User: An arginine on a strand of bacterial ribosome-binding factor A lies among a tryptophan, a leucine and acidic side chains of a nanobody. I want to follow substitutions in that binder.

The target sequence is: MTRSRKSSSQGPTQRQLRVGEEIRHILATILSRGDYSHPLLEEASVIVTEVRISPDLKHAKVFITSLGGKKMEAVVKILNEASSQLRNSLGRALTIKYTPQLQFKADTTFEEAAKIATLLHSDHVAQDLKKK

The starting nanobody is: QVQLVESGGGLVQAGGSLRLSCAASGFTFEVWRMEWYRQAPGKEREGVALIRPAGHGTRYADSVKGRFTISRDNAKNTVYLQMNSLKPEDTAVYYCNVDVLNDGGEEYNYWGQGTQVTVSA

The two are predicted to dock like this:
Amino acid sequence: MTRSRKSSSQGPTQRQLRVGEEIRHILATILSRGDYSHPLLEEASVIVTEVRISPDLKHAKVFITSLGGKKMEAVVKILNEASSQLRNSLGRALTIKYTPQLQFKADTTFEEAAKIATLLHSDHVAQDLKKK
Amino acid sequence: QVQLVESGGGLVQAGGSLRLSCAASGFTFEVWRMEWYRQAPGKEREGVALIRPAGHGTRYADSVKGRFTISRDNAKNTVYLQMNSLKPEDTAVYYCNVDVLNDGGEEYNYWGQGTQVTVSA
Repeated sequence: MTRSRKSSSQGPTQRQLRVGEEIRHILATILSRGDYSHPLLEEASVIVTEVRISPDLKHAKVFITSLGGKKMEAVVKILNEASSQLRNSLGRALTIKYTPQLQFKADTTFEEAAKIATLLHSDHVAQDLKKK
Repeated sequence: QVQLVESGGGLVQAGGSLRLSCAASGFTFEVWRMEWYRQAPGKEREGVALIRPAGHGTRYADSVKGRFTISRDNAKNTVYLQMNSLKPEDTAVYYCNVDVLNDGGEEYNYWGQGTQVTVSA
């Protein structure tokens, strides 16, 4: 009898990774196909750079950038206002039972000005995040 | 508790190389994007490199592209920054960073203590 194929730490971790990457691909496709009601999204050339999913698979942070970093704040706002619609589209393409709730965020690691703008508009809660 | 501990900094002459390590503990390392930042005296902290989970890629600041390489070893819960062709402007404290999510979808951001890199002319 072989019982060594089960690793106690690998199943949930692997599912989290797989679901996150699946969501990234589906959202990239949805966003590339048409934003007739959102001309700014077409102009900004939105790219999904990463999806971070919670361990219970119920919450997804979707990181995006735009070509040249332009209008990131406005793009993030528009995507979050459309998050329920985008979640519905995602749910039609996902094979898992529960579709995670979506929150869009700017991917600002290399965009110093965008990081400063994000901090100023997120209205500091940065002090609430001083957990270290 | 989450800990990030950087090591491998030091003094090196221009053109030299260093390899930084960031040992991580207290969270499921392999599912999160890991990032390196640096901060020179009197300047704002800036992103240097990031590595996504599961081989999904890397990105670099323009100032280090072609000279620095980020990598990770999930078996050791460690992220690395190989720094080649070092220049005096690379002098900074280098920090490891991670944002993780809990089951409620809340983000928690963690920084290491930093490791000093000094590049002499």

Expert: That is target Arg52, numbering each chain sequentially rather than by an antibody scheme. All structures and binding effects here are computed, not measured. Each trial is compared with the parent sequence, the best design up to that point.

User: What happens with binder valine 48 to leucine, glycine 104 to proline and asparagine 109 to aspartate?

Expert: The variant ranks far lower, with no reliable pose. In the parent, Val48 only grazes target Phe110, Gly104 grazes target His59, and Asn109 has no steady partner. Proline may restrict the CDR3 loop, but these faint contacts don't explain the loss.

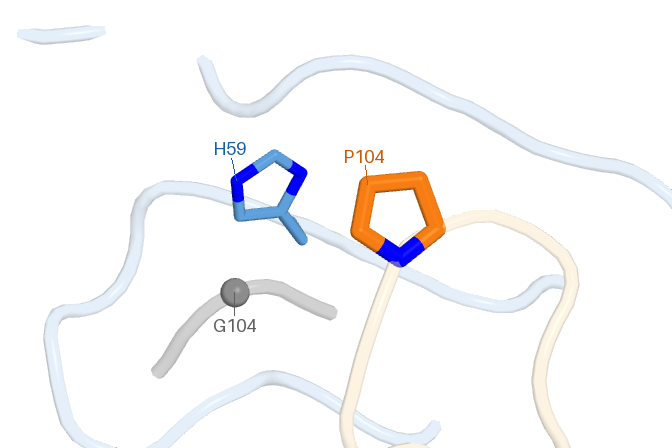
Glycine 104 to proline on the parent's pose near target His59, with the old residue gray, the new orange and the target blue. Dashes in these pictures mark polar contacts in a single prediction; some don't hold up in repeat predictions, and the text doesn't count them.

User: And glycine 47 to serine with asparagine 102 to leucine?

Expert: This is predicted to bind worse. Framework Ser47 rests against target Thr109 and Phe110, which glycine hardly reaches, while Leu102, like asparagine, only skims target Ser54 and Pro55. Binder Glu35 loses its salt bridge to target Arg52 and hydrogen bond to Thr109, though the cause of the decline is unclear.

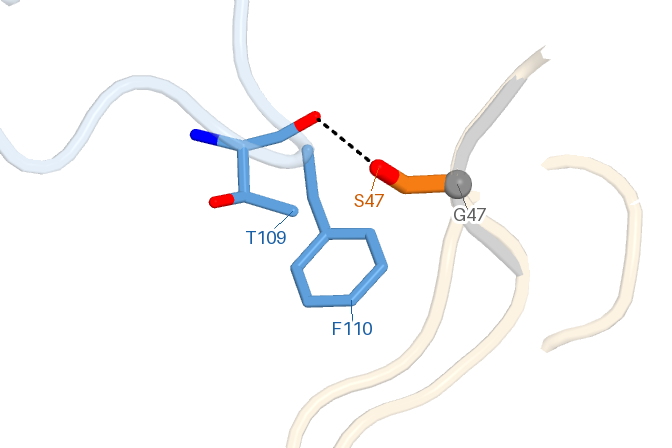
Glycine 47 to serine by target Thr109 and Phe110, with the parent laid onto the new pose.

User: How about leucine 101 to glutamate with tyrosine 110 to glutamine?

Expert: Predicted affinity decreases sharply, and no dependable pose emerges. The parent's Leu101, in CDR3, lies against target Arg52, Ile53, Ser54 and Lys61, whereas its Tyr110 makes no lasting contact. A charge may be a poor replacement for that nonpolar packing.

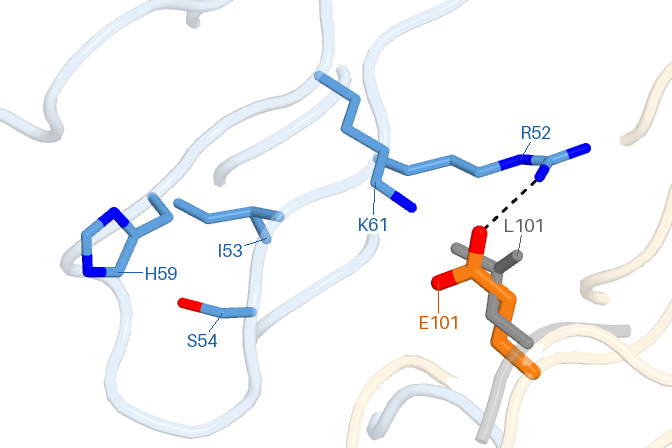
Leucine 101 to glutamate with target Arg52, Ile53, Ser54, His59 and Lys61.

User: What of valine 31 to histidine with arginine 52 to serine?

Expert: The pair is far inferior by the score, and its placement is uncertain. Val31 in CDR1 normally sits against the target helix at Thr13, Gln16 and Leu17. Binder Arg52 in CDR2 pairs with target Glu21 and hydrogen-bonds to the Thr49 backbone. Either change could be responsible.

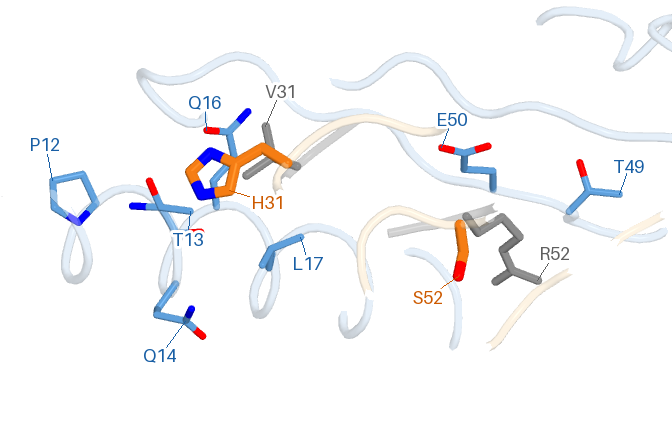
Valine 31 to histidine and arginine 52 to serine on the parent's pose, near target Thr13, Gln16, Leu17 and Thr49.

User: Glutamate 30 to aspartate with glutamate 107 to arginine?

Expert: The modelled interaction gets much weaker, leaving no trustworthy pose. The parent's Glu30 touches target Thr13, and its Glu107 lies along Lys61 and forms a salt bridge with Lys105. An arginine facing those lysines would plausibly be repelled.

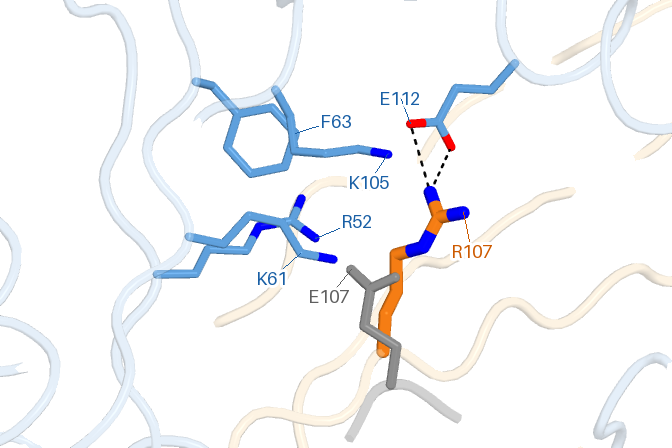
Glutamate 107 to arginine near target Arg52, Lys61 and Lys105.

User: What do aspartate 99 to glutamate and glycine 105 to leucine do?

Expert: They rank much lower, without a settled pose. In the parent, Asp99 pairs with target Arg52, and the Gly105 backbone hydrogen-bonds to target Lys61. Glutamate keeps the charge, so I suspect leucine's bulk at that close approach.

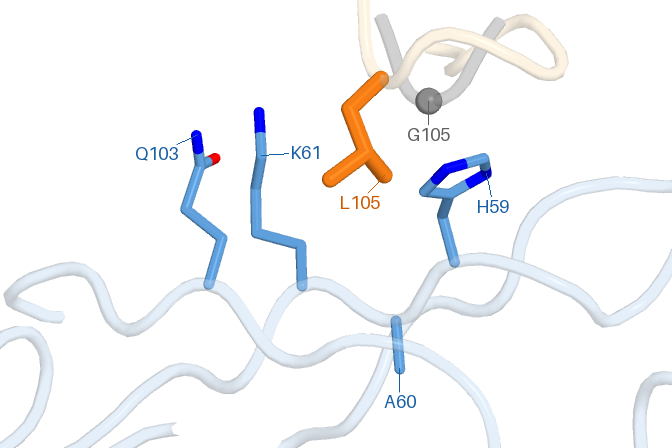
Glycine 105 to leucine beside target His59, Ala60, Lys61 and Gln103.

User: Next, glycine 47 to alanine with glycine 104 to aspartate?

Expert: This is predicted to bind better and becomes the parent sequence. Alanine's methyl group meets target Thr109 and Phe110, while Asp104 still only brushes His59. Binder Asp103 gains contact with target Pro55 and a backbone hydrogen bond to His59, suggesting a better-seated loop. Binder Glu35 loses the same contacts as with Ser47, so they seem dispensable.

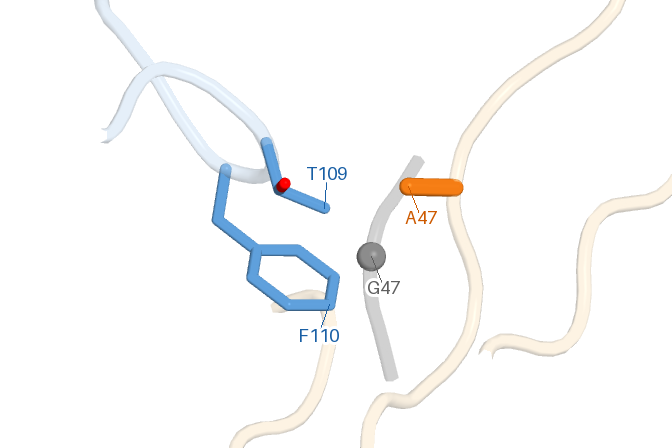
Glycine 47 to alanine beside target Thr109 and Phe110.

User: From there, arginine 52 to lysine with aspartate 103 to alanine?

Expert: Predicted affinity decreases. Lysine keeps the hydrogen bond to target Thr49 but lacks the salt bridge that arginine makes with Glu50 in this parent. Ala103 retains the backbone bond to target His59, yet gives up packing on Pro55 and Asp56 and a hydrogen bond to the Asp56 backbone. A methyl group is probably too small there.

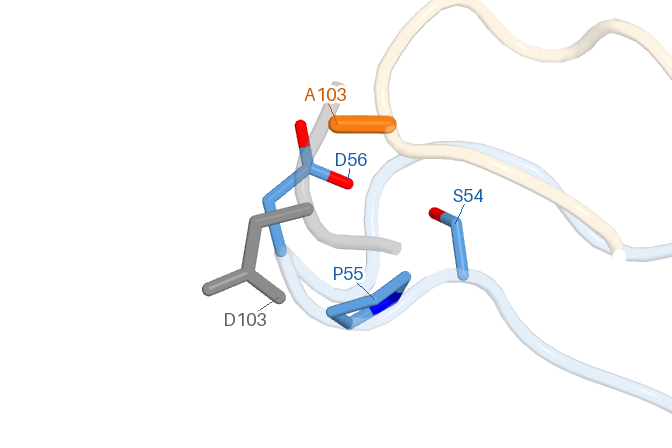
Aspartate 103 to alanine by target Ser54, Pro55 and Asp56.

User: What about alanine 54 to glycine, aspartate 99 to glutamate and aspartate 103 to asparagine?

Expert: The modelled interaction gets stronger, and all three carry forward. Asn103 keeps aspartate's contacts without putting a negative charge beside target Asp56. The longer Glu99 lies against target Arg52 as well as pairing with it, while Gly54, like alanine, scarcely reaches Leu17. Binder Arg59 also gains a salt bridge to target Asp107, and Leu101 reaches His59. The credit cannot be divided, but Glu99's presence strengthens the suspicion against Leu105 earlier.

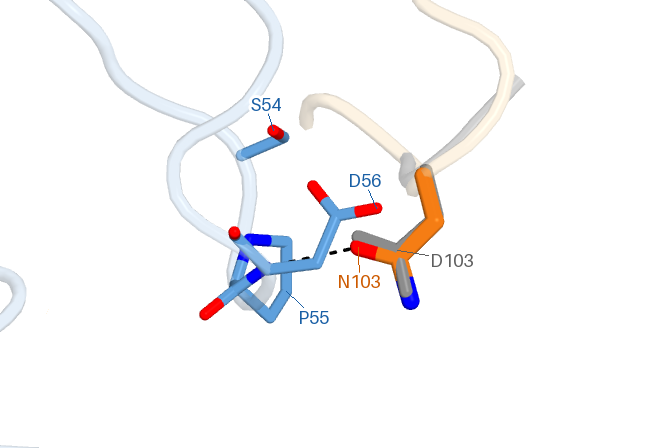
Aspartate 103 to asparagine by target Ser54, Pro55 and Asp56.

User: And leucine 50 to phenylalanine with leucine 101 to valine?

Expert: That variant is predicted to bind much worse. Phe50 covers target Thr109 and Phe110 as leucine does. The shorter Val101 touches Ser54 and Lys61 but misses Arg52, Ile53 and His59, so lost reach is a likely cause. Binder Arg59 also loses its salt bridge, despite added contacts from binder Thr28 and Glu107.

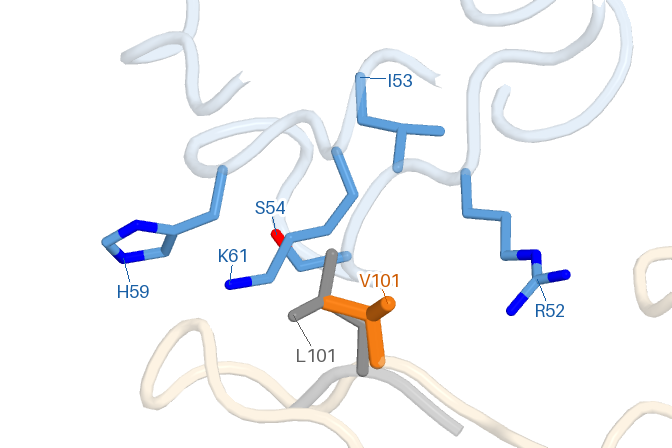
Leucine 101 to valine with target Arg52, Ile53, Ser54, His59 and Lys61.

User: Valine 31 to asparagine with asparagine 103 to lysine?

Expert: These rank far lower, and the complex cannot be placed reliably. Asparagine puts a polar group where valine meets target Leu17. Lysine might complement target Asp56, but is probably too long to reproduce Asn103's hydrogen bond to that residue's backbone.

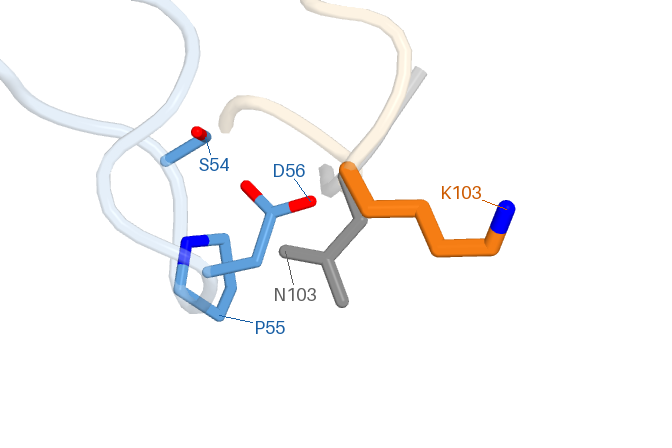
Asparagine 103 to lysine near target Ser54, Pro55 and Asp56.

User: How do valine 31 to alanine and leucine 101 to histidine fare?

Expert: Predicted affinity falls steeply, with no convincing pose. Alanine offers the target helix less surface than valine, and histidine brings a polar ring to leucine's place beside target Arg52 and Ile53. Both packing sites may suffer.

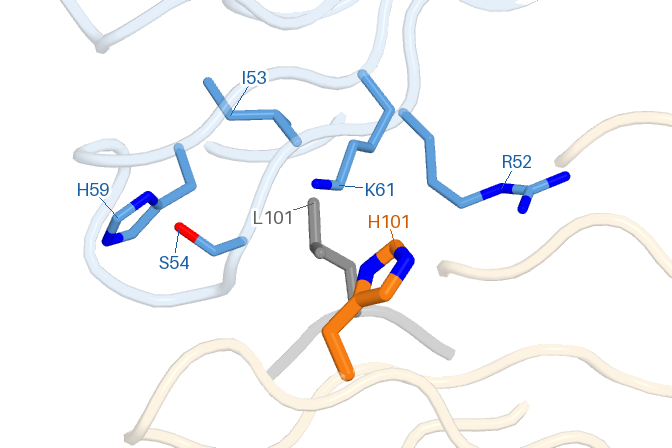
Leucine 101 to histidine on the parent's pose, with target Arg52, Ile53, Ser54, His59 and Lys61.

User: What about valine 48 to tyrosine, leucine 101 to valine and glutamate 107 to tyrosine?

Expert: The result is greatly inferior by the score and has no credible pose. Val48 hardly touches the target, but Val101 again shortens a central side chain, and Tyr107 removes the charge that pairs with target Lys105. Their separate effects are unknown.

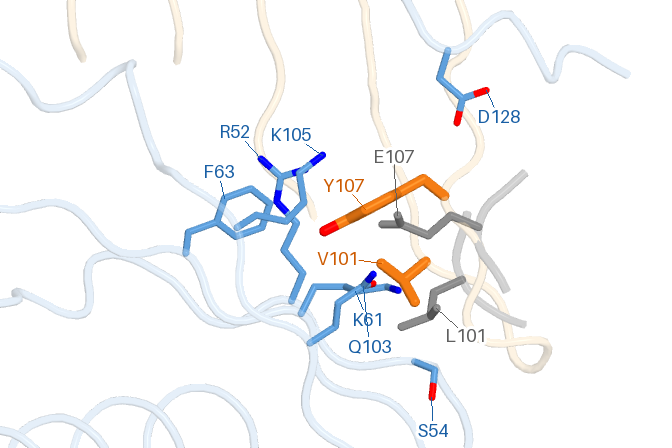
Leucine 101 to valine and glutamate 107 to tyrosine near target Arg52, Ser54, Lys61 and Lys105.

User: Asparagine 102 to leucine with aspartate 104 to glutamine?

Expert: The modelled interaction gets weaker. Before and after, position 102 just skims target Ser54 and Pro55, and position 104 skims His59. The contacts don't account for the decline, though Leu102 appears in an earlier lower-ranked variant too.

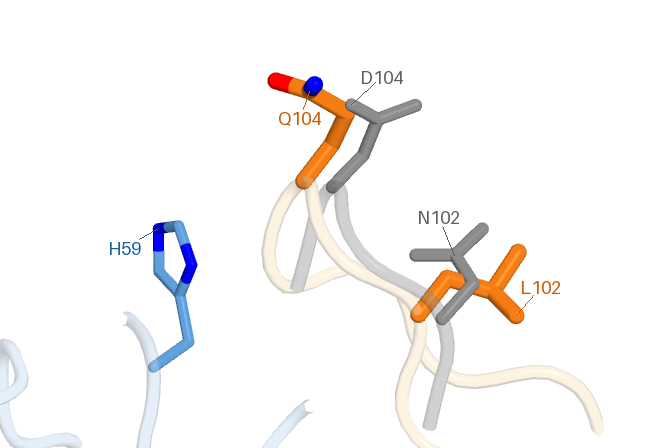
Asparagine 102 to leucine and aspartate 104 to glutamine, with target His59.

User: And arginine 52 to leucine with glutamate 107 to aspartate?

Expert: This ranks higher and becomes the parent sequence. Leu52 trades arginine's hydrogen bond to target Thr49 for packing against Glu50. Binder Asp107 forms salt bridges with target Arg52, Lys61 and Lys105, where glutamate pairs only with Lys105. The shorter acid seems better placed in this basic cluster, although either substitution may contribute.

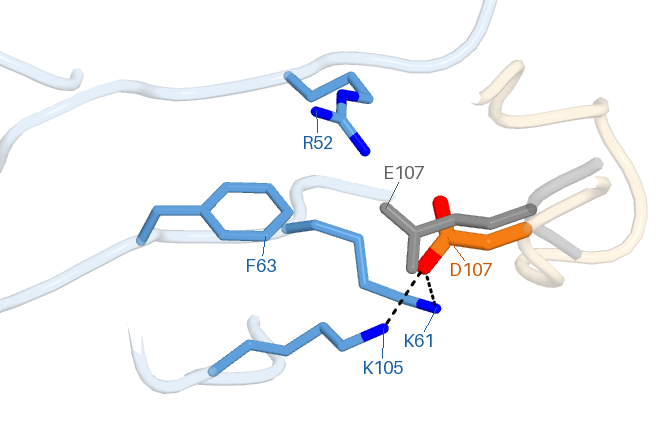
Glutamate 107 to aspartate among target Arg52, Lys61, Phe63 and Lys105.

User: What of asparagine 103 to serine, aspartate 104 to valine and glycine 105 to aspartate?

Expert: They are predicted to bind far worse. Ser103 loses asparagine's hydrogen bonds to target Asp56 and His59, and Val104 has no steady contact. Asp105 leans on His59 but lacks glycine's backbone bond to Lys61, while binder Asp107 lets go of target Arg52. The loop appears to be unseated.

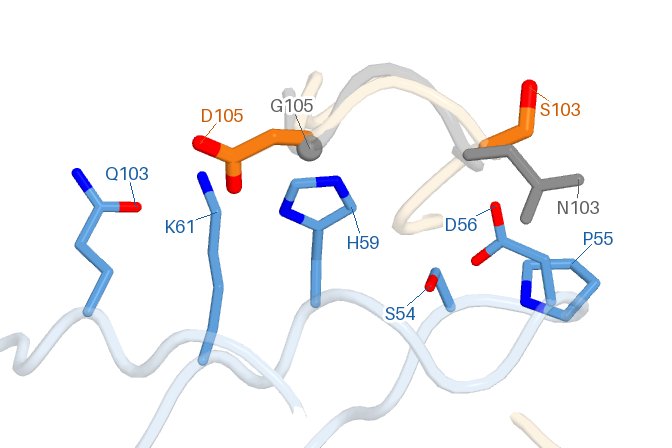
Asparagine 103 to serine and glycine 105 to aspartate near target Pro55, Asp56, His59 and Lys61.

User: Leucine 101 to glutamate, aspartate 104 to serine and glycine 105 to leucine?

Expert: Predicted affinity decreases greatly. Glu101 forms salt bridges with target Arg52 and Lys61 but loses Ile53, Ser54 and His59. Ser104 has no lasting partner, and Leu105 exchanges the backbone bond to Lys61 for packing on His59 and Gln103. Binder Glu35 regains its bond to target Thr109, but binder Asp107 loses its Arg52 bridge and Lys61 packing. The new charge pairs apparently cannot make up for the lost fit.

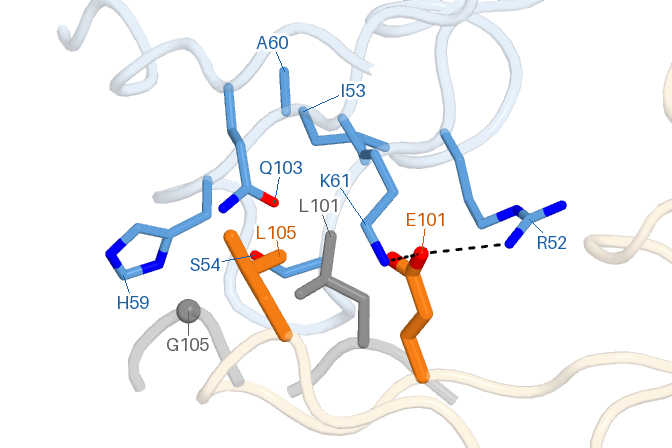
Leucine 101 to glutamate and glycine 105 to leucine near target Arg52, Ile53, His59, Lys61 and Gln103.

User: Which design is best overall, and what does this target want?

Expert: The one carrying Ala47, Leu52, Gly54, Glu99, Asn103, Asp104 and Asp107 ranks far above the start, with a confidently modelled interface.

Its sequence is: QVQLVESGGGLVQAGGSLRLSCAASGFTFEVWRMEWYRQAPGKEREAVALILPGGHGTRYADSVKGRFTISRDNAKNTVYLQMNSLKPEDTAVYYCNVEVLNNDGEDYNYWGQGTQVTVSA

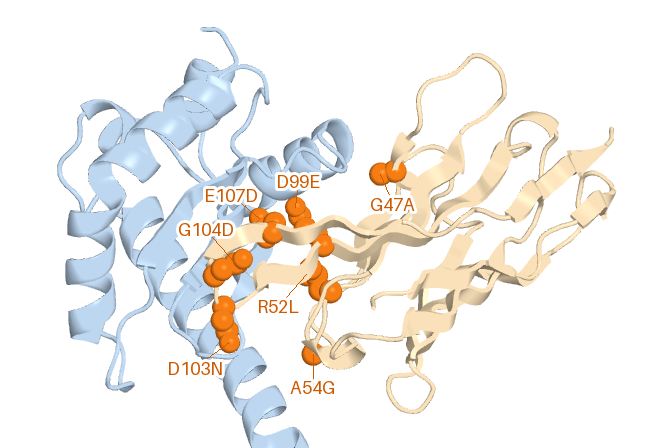
The final complex, with the target pale blue, the binder pale orange and side chains that differ from the start as orange spheres.

Because the substitutions come in groups, preferences at single positions are inferences. The predictions favor acids at binder 99 and 107 facing target Arg52, Lys61 and Lys105, with Trp32 and Leu101 packed against that arginine. They favor neutral, hydrogen-bonding Asn103 beside target Asp56, and glycine at 105, whose backbone bonds to Lys61. Nonpolar side chains suit the flanks: Val31 against the target helix, Leu52 against Glu50, and Ala47 and Leu50 against Phe110.

They disfavor replacing binder Val31 or Leu101, adding a side chain at 105, shrinking or lengthening Asn103, placing leucine at 102, and removing the negative charge at 107.